User: What is the target, and where does the binder sit?

Advisor: It is a bacterial protein with a tetracycline repressor-like C-terminal domain. The site is mostly helical, with a hydrophobic patch bordered by arginines and histidines. All structures and binding outcomes here are computed, not measured.

User: The target sequence is: MGIDRWFDAMVQHQIGRQACGGCPIGSLAGQVAERDPDARAAIAVGLDRWEAHLRDGLAGMRTHGKLRKDADPAALATATMASIQGGLLLTQIRRDPHQLRIALNAARNNLRLAAA

The starting minibinder, our first template, is: SEQDQRARRALQKFLDDLTEMSDTVNRVVGDPDIRRRARAQIDKVQAMLDDPSVPSLQILKAALDLFVILYAP

In the first trial, the binder gets M21Q+T24H. M21 packs on target A9, M10 and H13, and T24 on A9, Q12 and H13. Would this be a step backward?

Advisor: Yes, predicted binding worsens. Both new residues, in binder helix 1, pack only on target H13. These polar side chains probably cover the nonpolar surface around A9 less well.

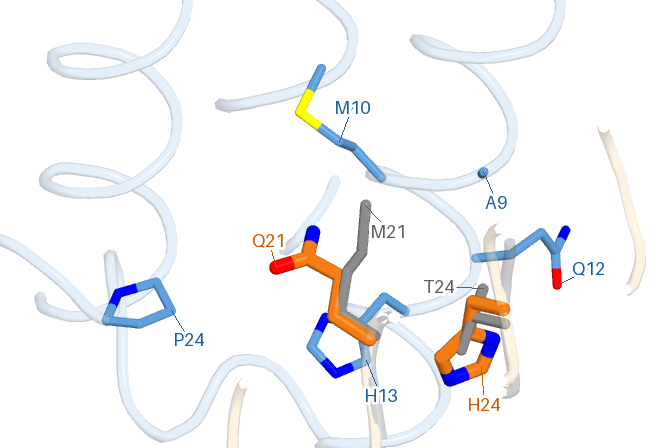
M21Q+T24H near target A9, M10, Q12 and H13, with old side chains gray, new ones orange and target residues blue. Throughout, dashed lines are the polar contacts of just the one model drawn; the text follows the consensus of the predictions, so the two can differ.

User: In the binder's tail, Y71 lies against target M10, P24 and W50, with a backbone hydrogen bond to W50, and P73 against W6. Briefly: Y71D+P73A and binding?

Advisor: It impairs predicted binding badly, and no reliable complex emerges. Removing both rings may leave the target's tryptophans poorly covered.

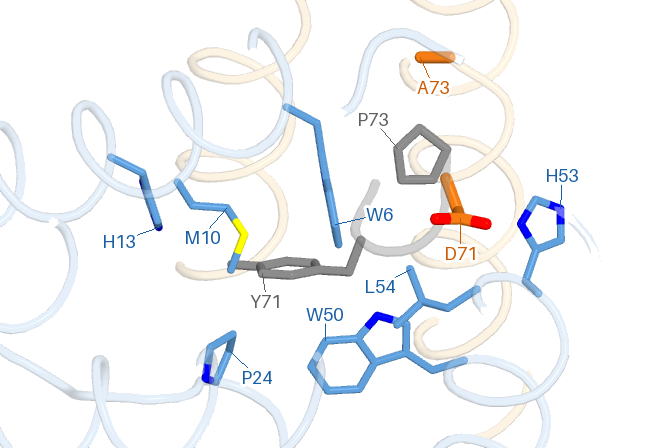
Y71D+P73A laid onto the template's pose, near target W6, M10, P24 and W50.

User: In binder helix 3, L64 contacts target I25, A42 and I43, and L70's backbone hydrogen-bonds to W6. Does L64E+L70E bind more strongly or more weakly?

Advisor: Far more weakly, by prediction, with no dependable placement. Burying a charge in the hydrophobic patch is a plausible cost, though L70E may contribute.

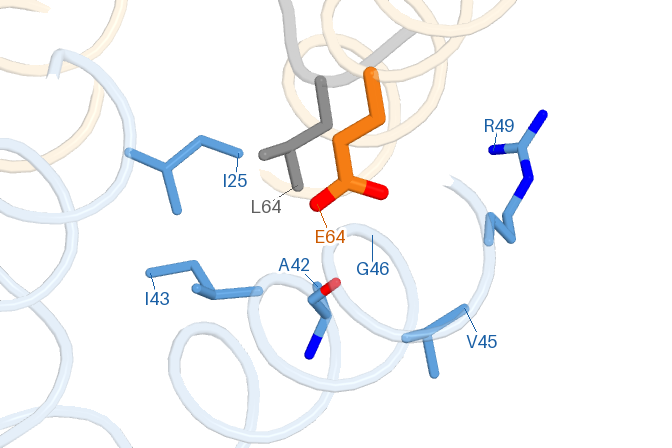
L64E near target I25, A42 and I43.

User: Binder K61 grazes target A42, and L70 has that backbone bond to W6. Is K61M+L70V likely to make the binder stickier?

Advisor: No, likely unchanged. M61 still grazes A42, while V70 only brushes W6. Binder D17 also loses its hydrogen bond to target H13, so neither bond seems essential.

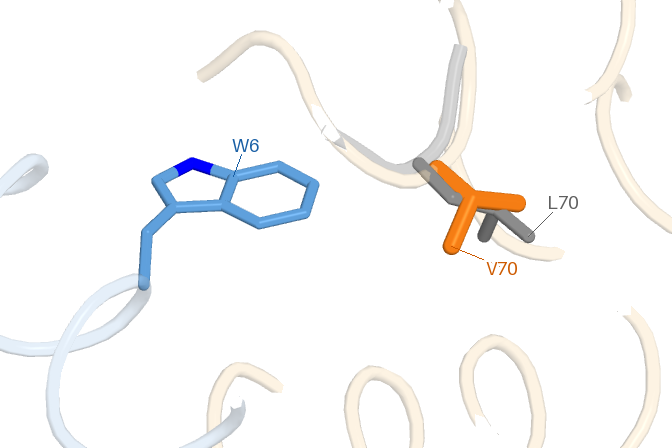
L70V beside target W6.

User: Would M21I+K61R make a stronger or weaker candidate? Binder M21 meets target A9, M10 and H13, while K61 skims A42.

Advisor: Neither; the models rate it about equivalent. I21 keeps H13 and trades A9 and M10 for P24, perhaps a fair hydrophobic exchange. R61 stays peripheral.

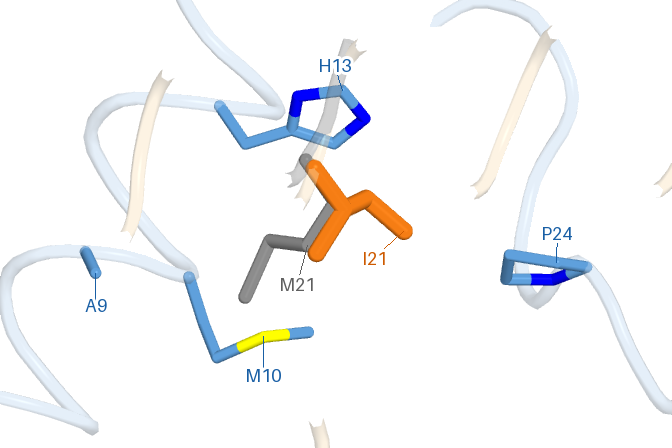
M21I near target A9, M10, H13 and P24.

User: Binder D17 salt-bridges target R17, hydrogen-bonds to H13 and touches P24. Y71 rests on M10, P24 and W50. Is binding preserved with D17E+Y71R?

Advisor: No, predicted binding is sharply reduced, and the binder's position is uncertain. As with aspartate, a charge at 71 may suit this nonpolar surface poorly, but D17E could share the blame.

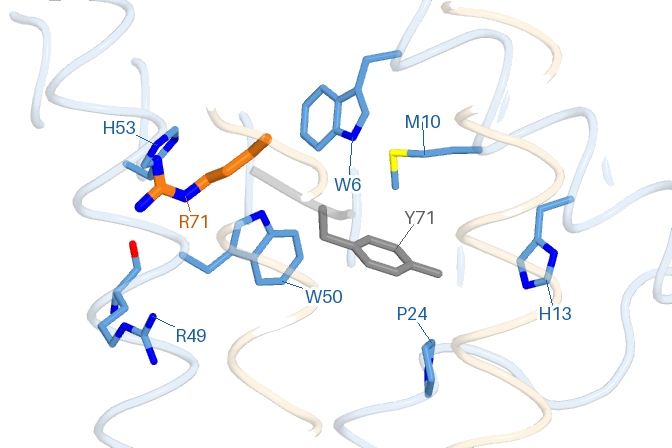
Y71R laid onto the template's pose, near target M10, P24 and W50.

User: Binder V29 packs on target R5 and hydrogen-bonds to it through the backbone, while V68 leans on R49. Would V29I+V68D be a step backward?

Advisor: No, a predicted step forward, and it becomes the template. I29 retains both R5 interactions, D68 hydrogen-bonds to target H53, and binder Y71 gains W6. An acid plausibly suits the basic rim around R49 and H53, though neither substitution is tested alone.

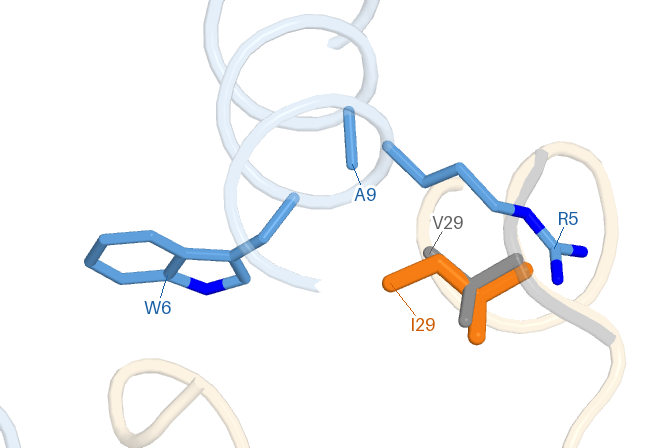
V29I near target R5, W6 and A9.

User: Binder K13 has no lasting target contact, and L18 just brushes target P24. What does K13A+L18A do to binding?

Advisor: Essentially nothing, the models suggest, so the template stays. Neither alanine holds a contact and nearby packing shifts, but the original side chains apparently contribute little.

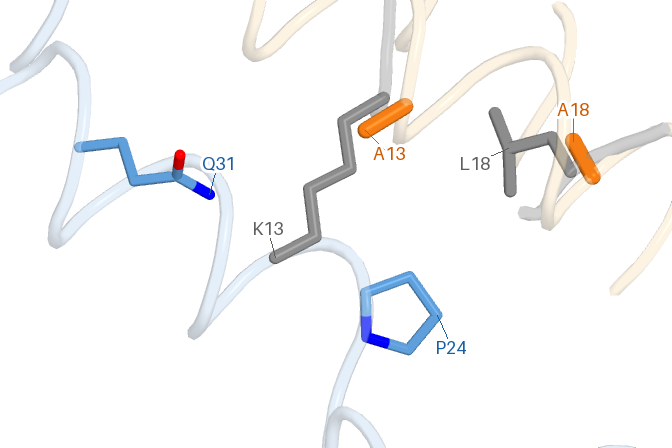
K13A+L18A near target P24 and Q31.

User: Binder L60 sits against target L28, A39, A42 and I43, and L64 against I25 and A42. Pick the word for L60W+L64H: stronger or weaker?

Advisor: Weaker, and by a wide predicted margin, without a convincing complex. A bulky indole and a polar imidazole probably fit badly where the leucines nestle.

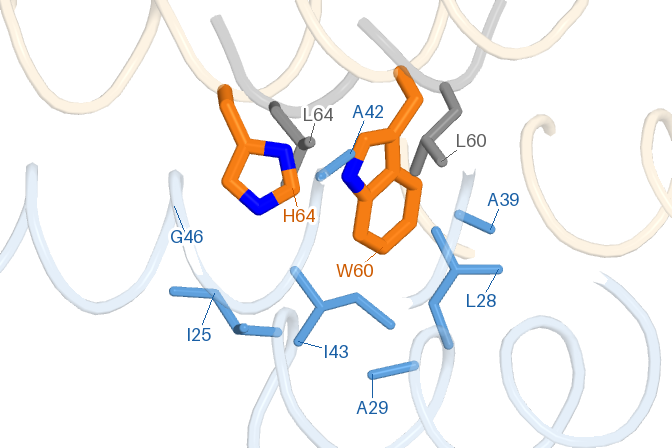
L60W+L64H near target I25, L28, A39, A42 and I43.

User: Is M21L+L64Y likely to be stickier? Binder M21 covers target A9, M10 and H13, and L64 covers I25 and A42.

Advisor: No, likely much less sticky, with no trustworthy placement. Since position 21 accepts isoleucine, the large tyrosine at 64 is the likelier culprit.

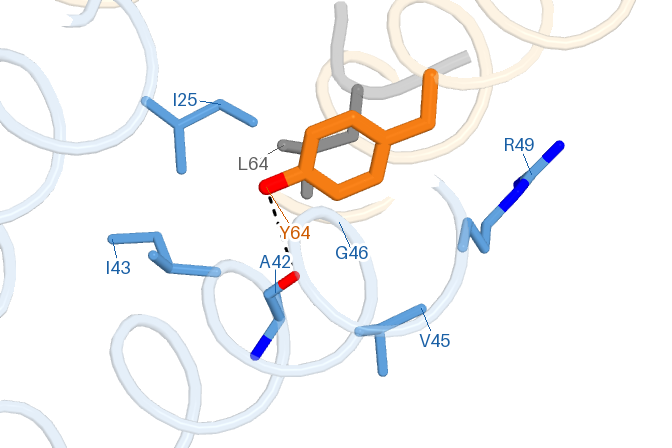
L64Y near target I25, A42 and I43.

User: Binder A7 grazes target V32, and F14 packs on P24, I25 and L28. Is A7S+F14Y a stronger or weaker candidate?

Advisor: Weaker, it seems from the prediction. Both residues keep their neighbors, so the contacts offer no explanation. Tyrosine's hydroxyl may be unwelcome in the hydrophobic patch.

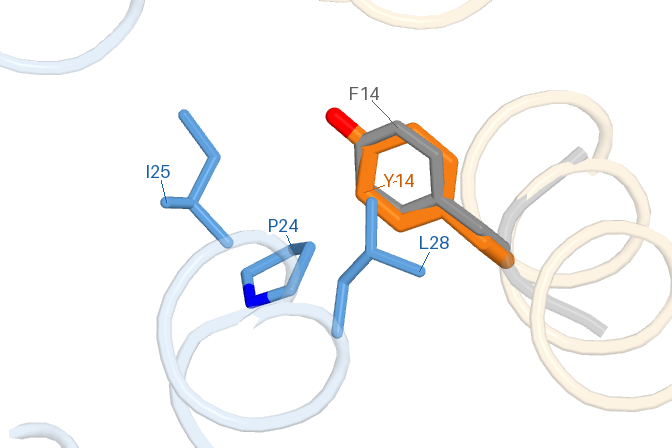
F14Y against target P24, I25 and L28.

User: Binder D17 engages target H13, R17 and P24, and L18 skims P24. Does D17E+L18K preserve binding?

Advisor: No, predicted binding falls steeply. E17 keeps the H13 hydrogen bond but loses the R17 salt bridge. K18 presses on P24, while binder F14 and L64 lose target I25. The longer acid and the lysine may together unsettle the core.

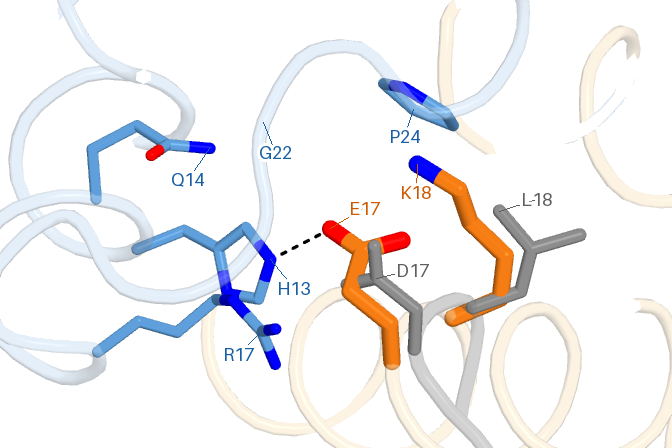
D17E+L18K near target H13, R17 and P24.

User: Binder A7 lightly touches target V32, and L70's backbone bonds to W6. Would A7D+L70M be a setback?

Advisor: Yes, predicted binding worsens greatly, and no clear arrangement forms. Aspartate beside nonpolar V32 may be unfavorable, but the methionine's role is unresolved.

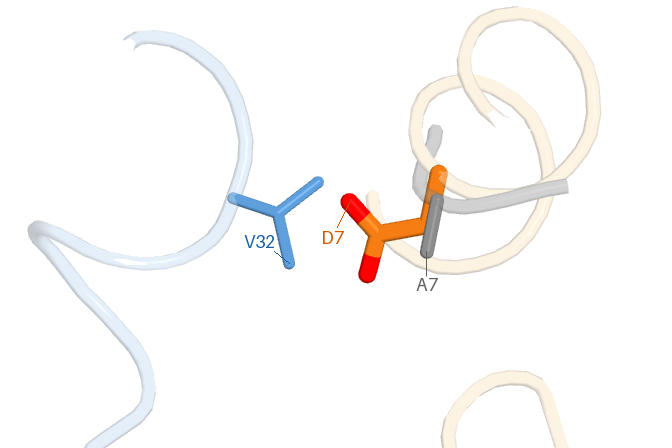
A7D beside target V32.

User: Binder F14 lies on target P24, I25 and L28, and A72 on H53. Briefly: F14Y+A72P and binding?

Advisor: It severely impairs modelled binding. Y14 retains its partners, but P72 leaves H53 and only grazes W6, while binder P73 swaps W6 for H53. Proline may redirect the tail, adding to any hydroxyl penalty.

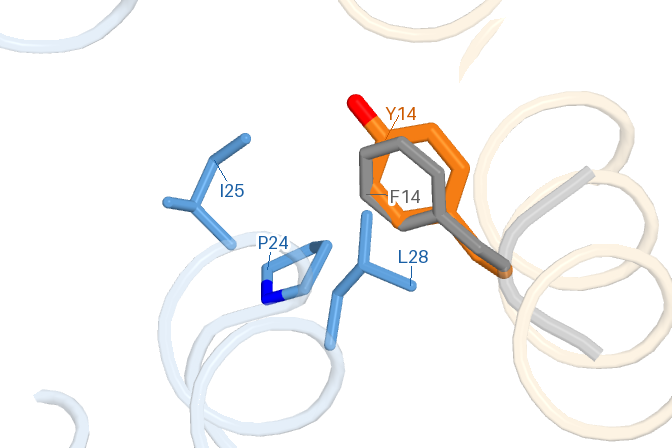
F14Y beside target P24, I25 and L28.

User: Binder T24 contacts target A9, Q12 and H13, and L57 contacts D38. Is binding stronger or weaker with T24V+L57M?

Advisor: Stronger, as predicted, and this becomes the template. V24 keeps the same partners, M57 adds target A39, and binder D68 now packs on R49, although L60 and Y71 shed some contacts. Replacing threonine's hydroxyl with a methyl may suit A9, and methionine reaches farther; either could account for the gain.

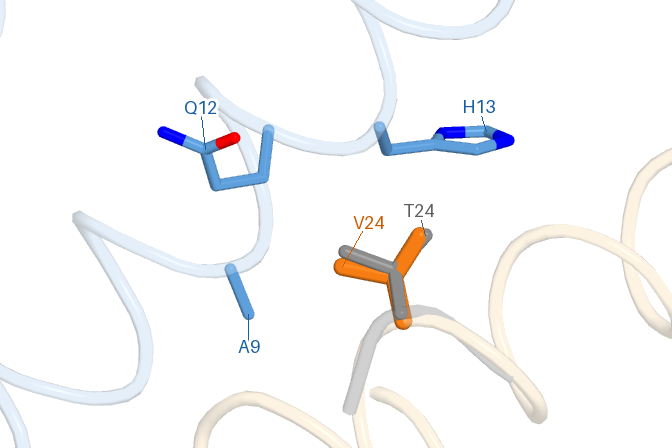
T24V against target A9, Q12 and H13.

User: Binder R6 sits near the like-charged target R35, and I29 packs on R5 and W6. Is R6E+I29Q likely to be stickier?

Advisor: No, likely less sticky. Neither new residue holds a steady contact, and binder V28 loses a backbone hydrogen bond to R5. Lost hydrophobic packing seems to outweigh any relief from repulsion.

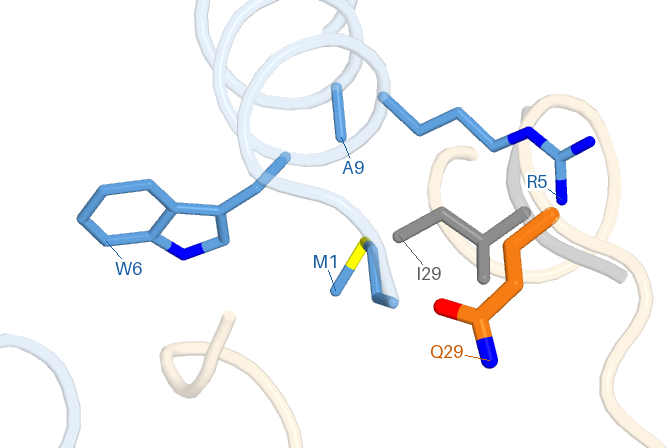
I29Q near target R5, W6 and A9.

User: Binder A10 rests on target Q31, and I29 on R5 and W6. Would A10S+I29L make a stronger or weaker candidate?

Advisor: Much weaker, the models indicate. S10 keeps Q31. L29 packs on R5 and bonds to it through the backbone, but misses W6. Branching shape or serine's polarity may matter, though these modest changes hardly explain so large a drop.

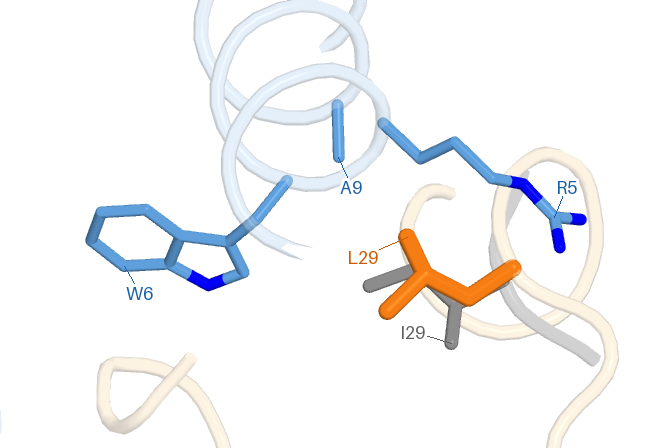
I29L near target R5, W6 and A9.

User: Binder F14 meets target P24, I25 and L28, and M21 meets A9, M10 and H13. Is binding preserved with F14W+M21W?

Advisor: No, predicted binding is greatly reduced, with no credible complex. The tryptophans probably overcrowd this face of helix 1.

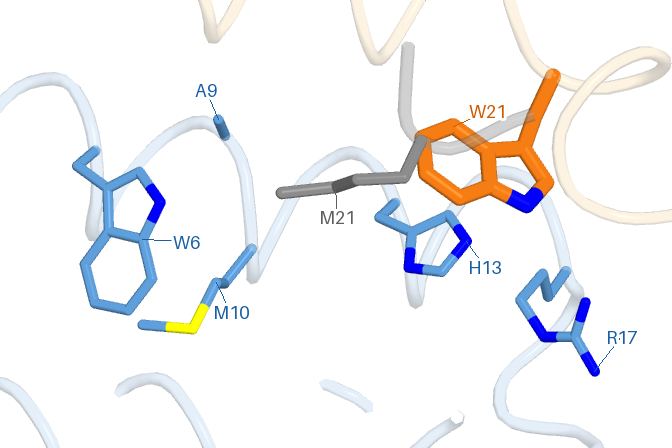
M21W laid onto the template's pose, near target A9, M10 and H13.

User: Which design comes out best overall?

Advisor: The one carrying T24V+V29I+L57M+V68D. Its interface is confidently modelled, and its predicted binding is far better than the start's. In it, D68 both salt-bridges target R49 and hydrogen-bonds to H53.

Its sequence is: SEQDQRARRALQKFLDDLTEMSDVVNRVIGDPDIRRRARAQIDKVQAMLDDPSVPSMQILKAALDLFDILYAP

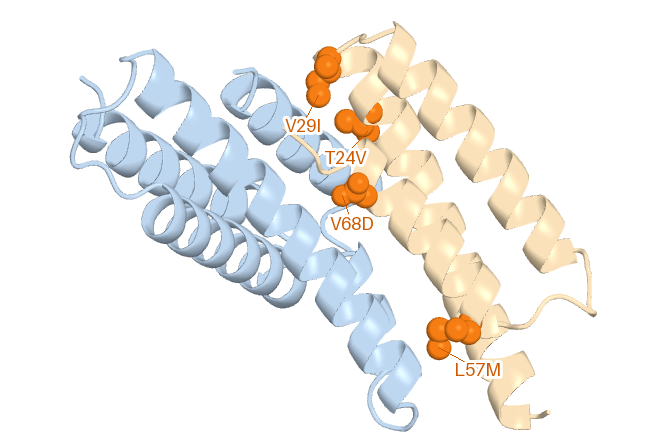
The whole final complex, with the target pale blue, the binder pale orange and side chains that differ from the start as orange spheres.

User: So what does this target want from a binder?

Advisor: The predictions favor a snug hydrophobic core, with binder F14 on target P24, I25 and L28, and leucines at 60 and 64 across I25, A39 and A42. Along the target's first helix, they favor methionine or isoleucine at binder 21, valine at 24 and 28, and isoleucine at 29. Binder M57 covers target D38 and A39, while Y71 and P73 pack around the target's tryptophans.

At the rim, they favor acids: binder D17 and E20 for target R17, and D65 and D68 for R49. Binder positions 13, 18 and 61 look more forgiving.

They disfavor extra bulk or polarity in the core, a charge at 71 and proline at 72, and even conservative swaps such as D17E, F14Y and I29L appear only in poorer variants. Because the substitutions come in pairs, each single-position preference remains an inference.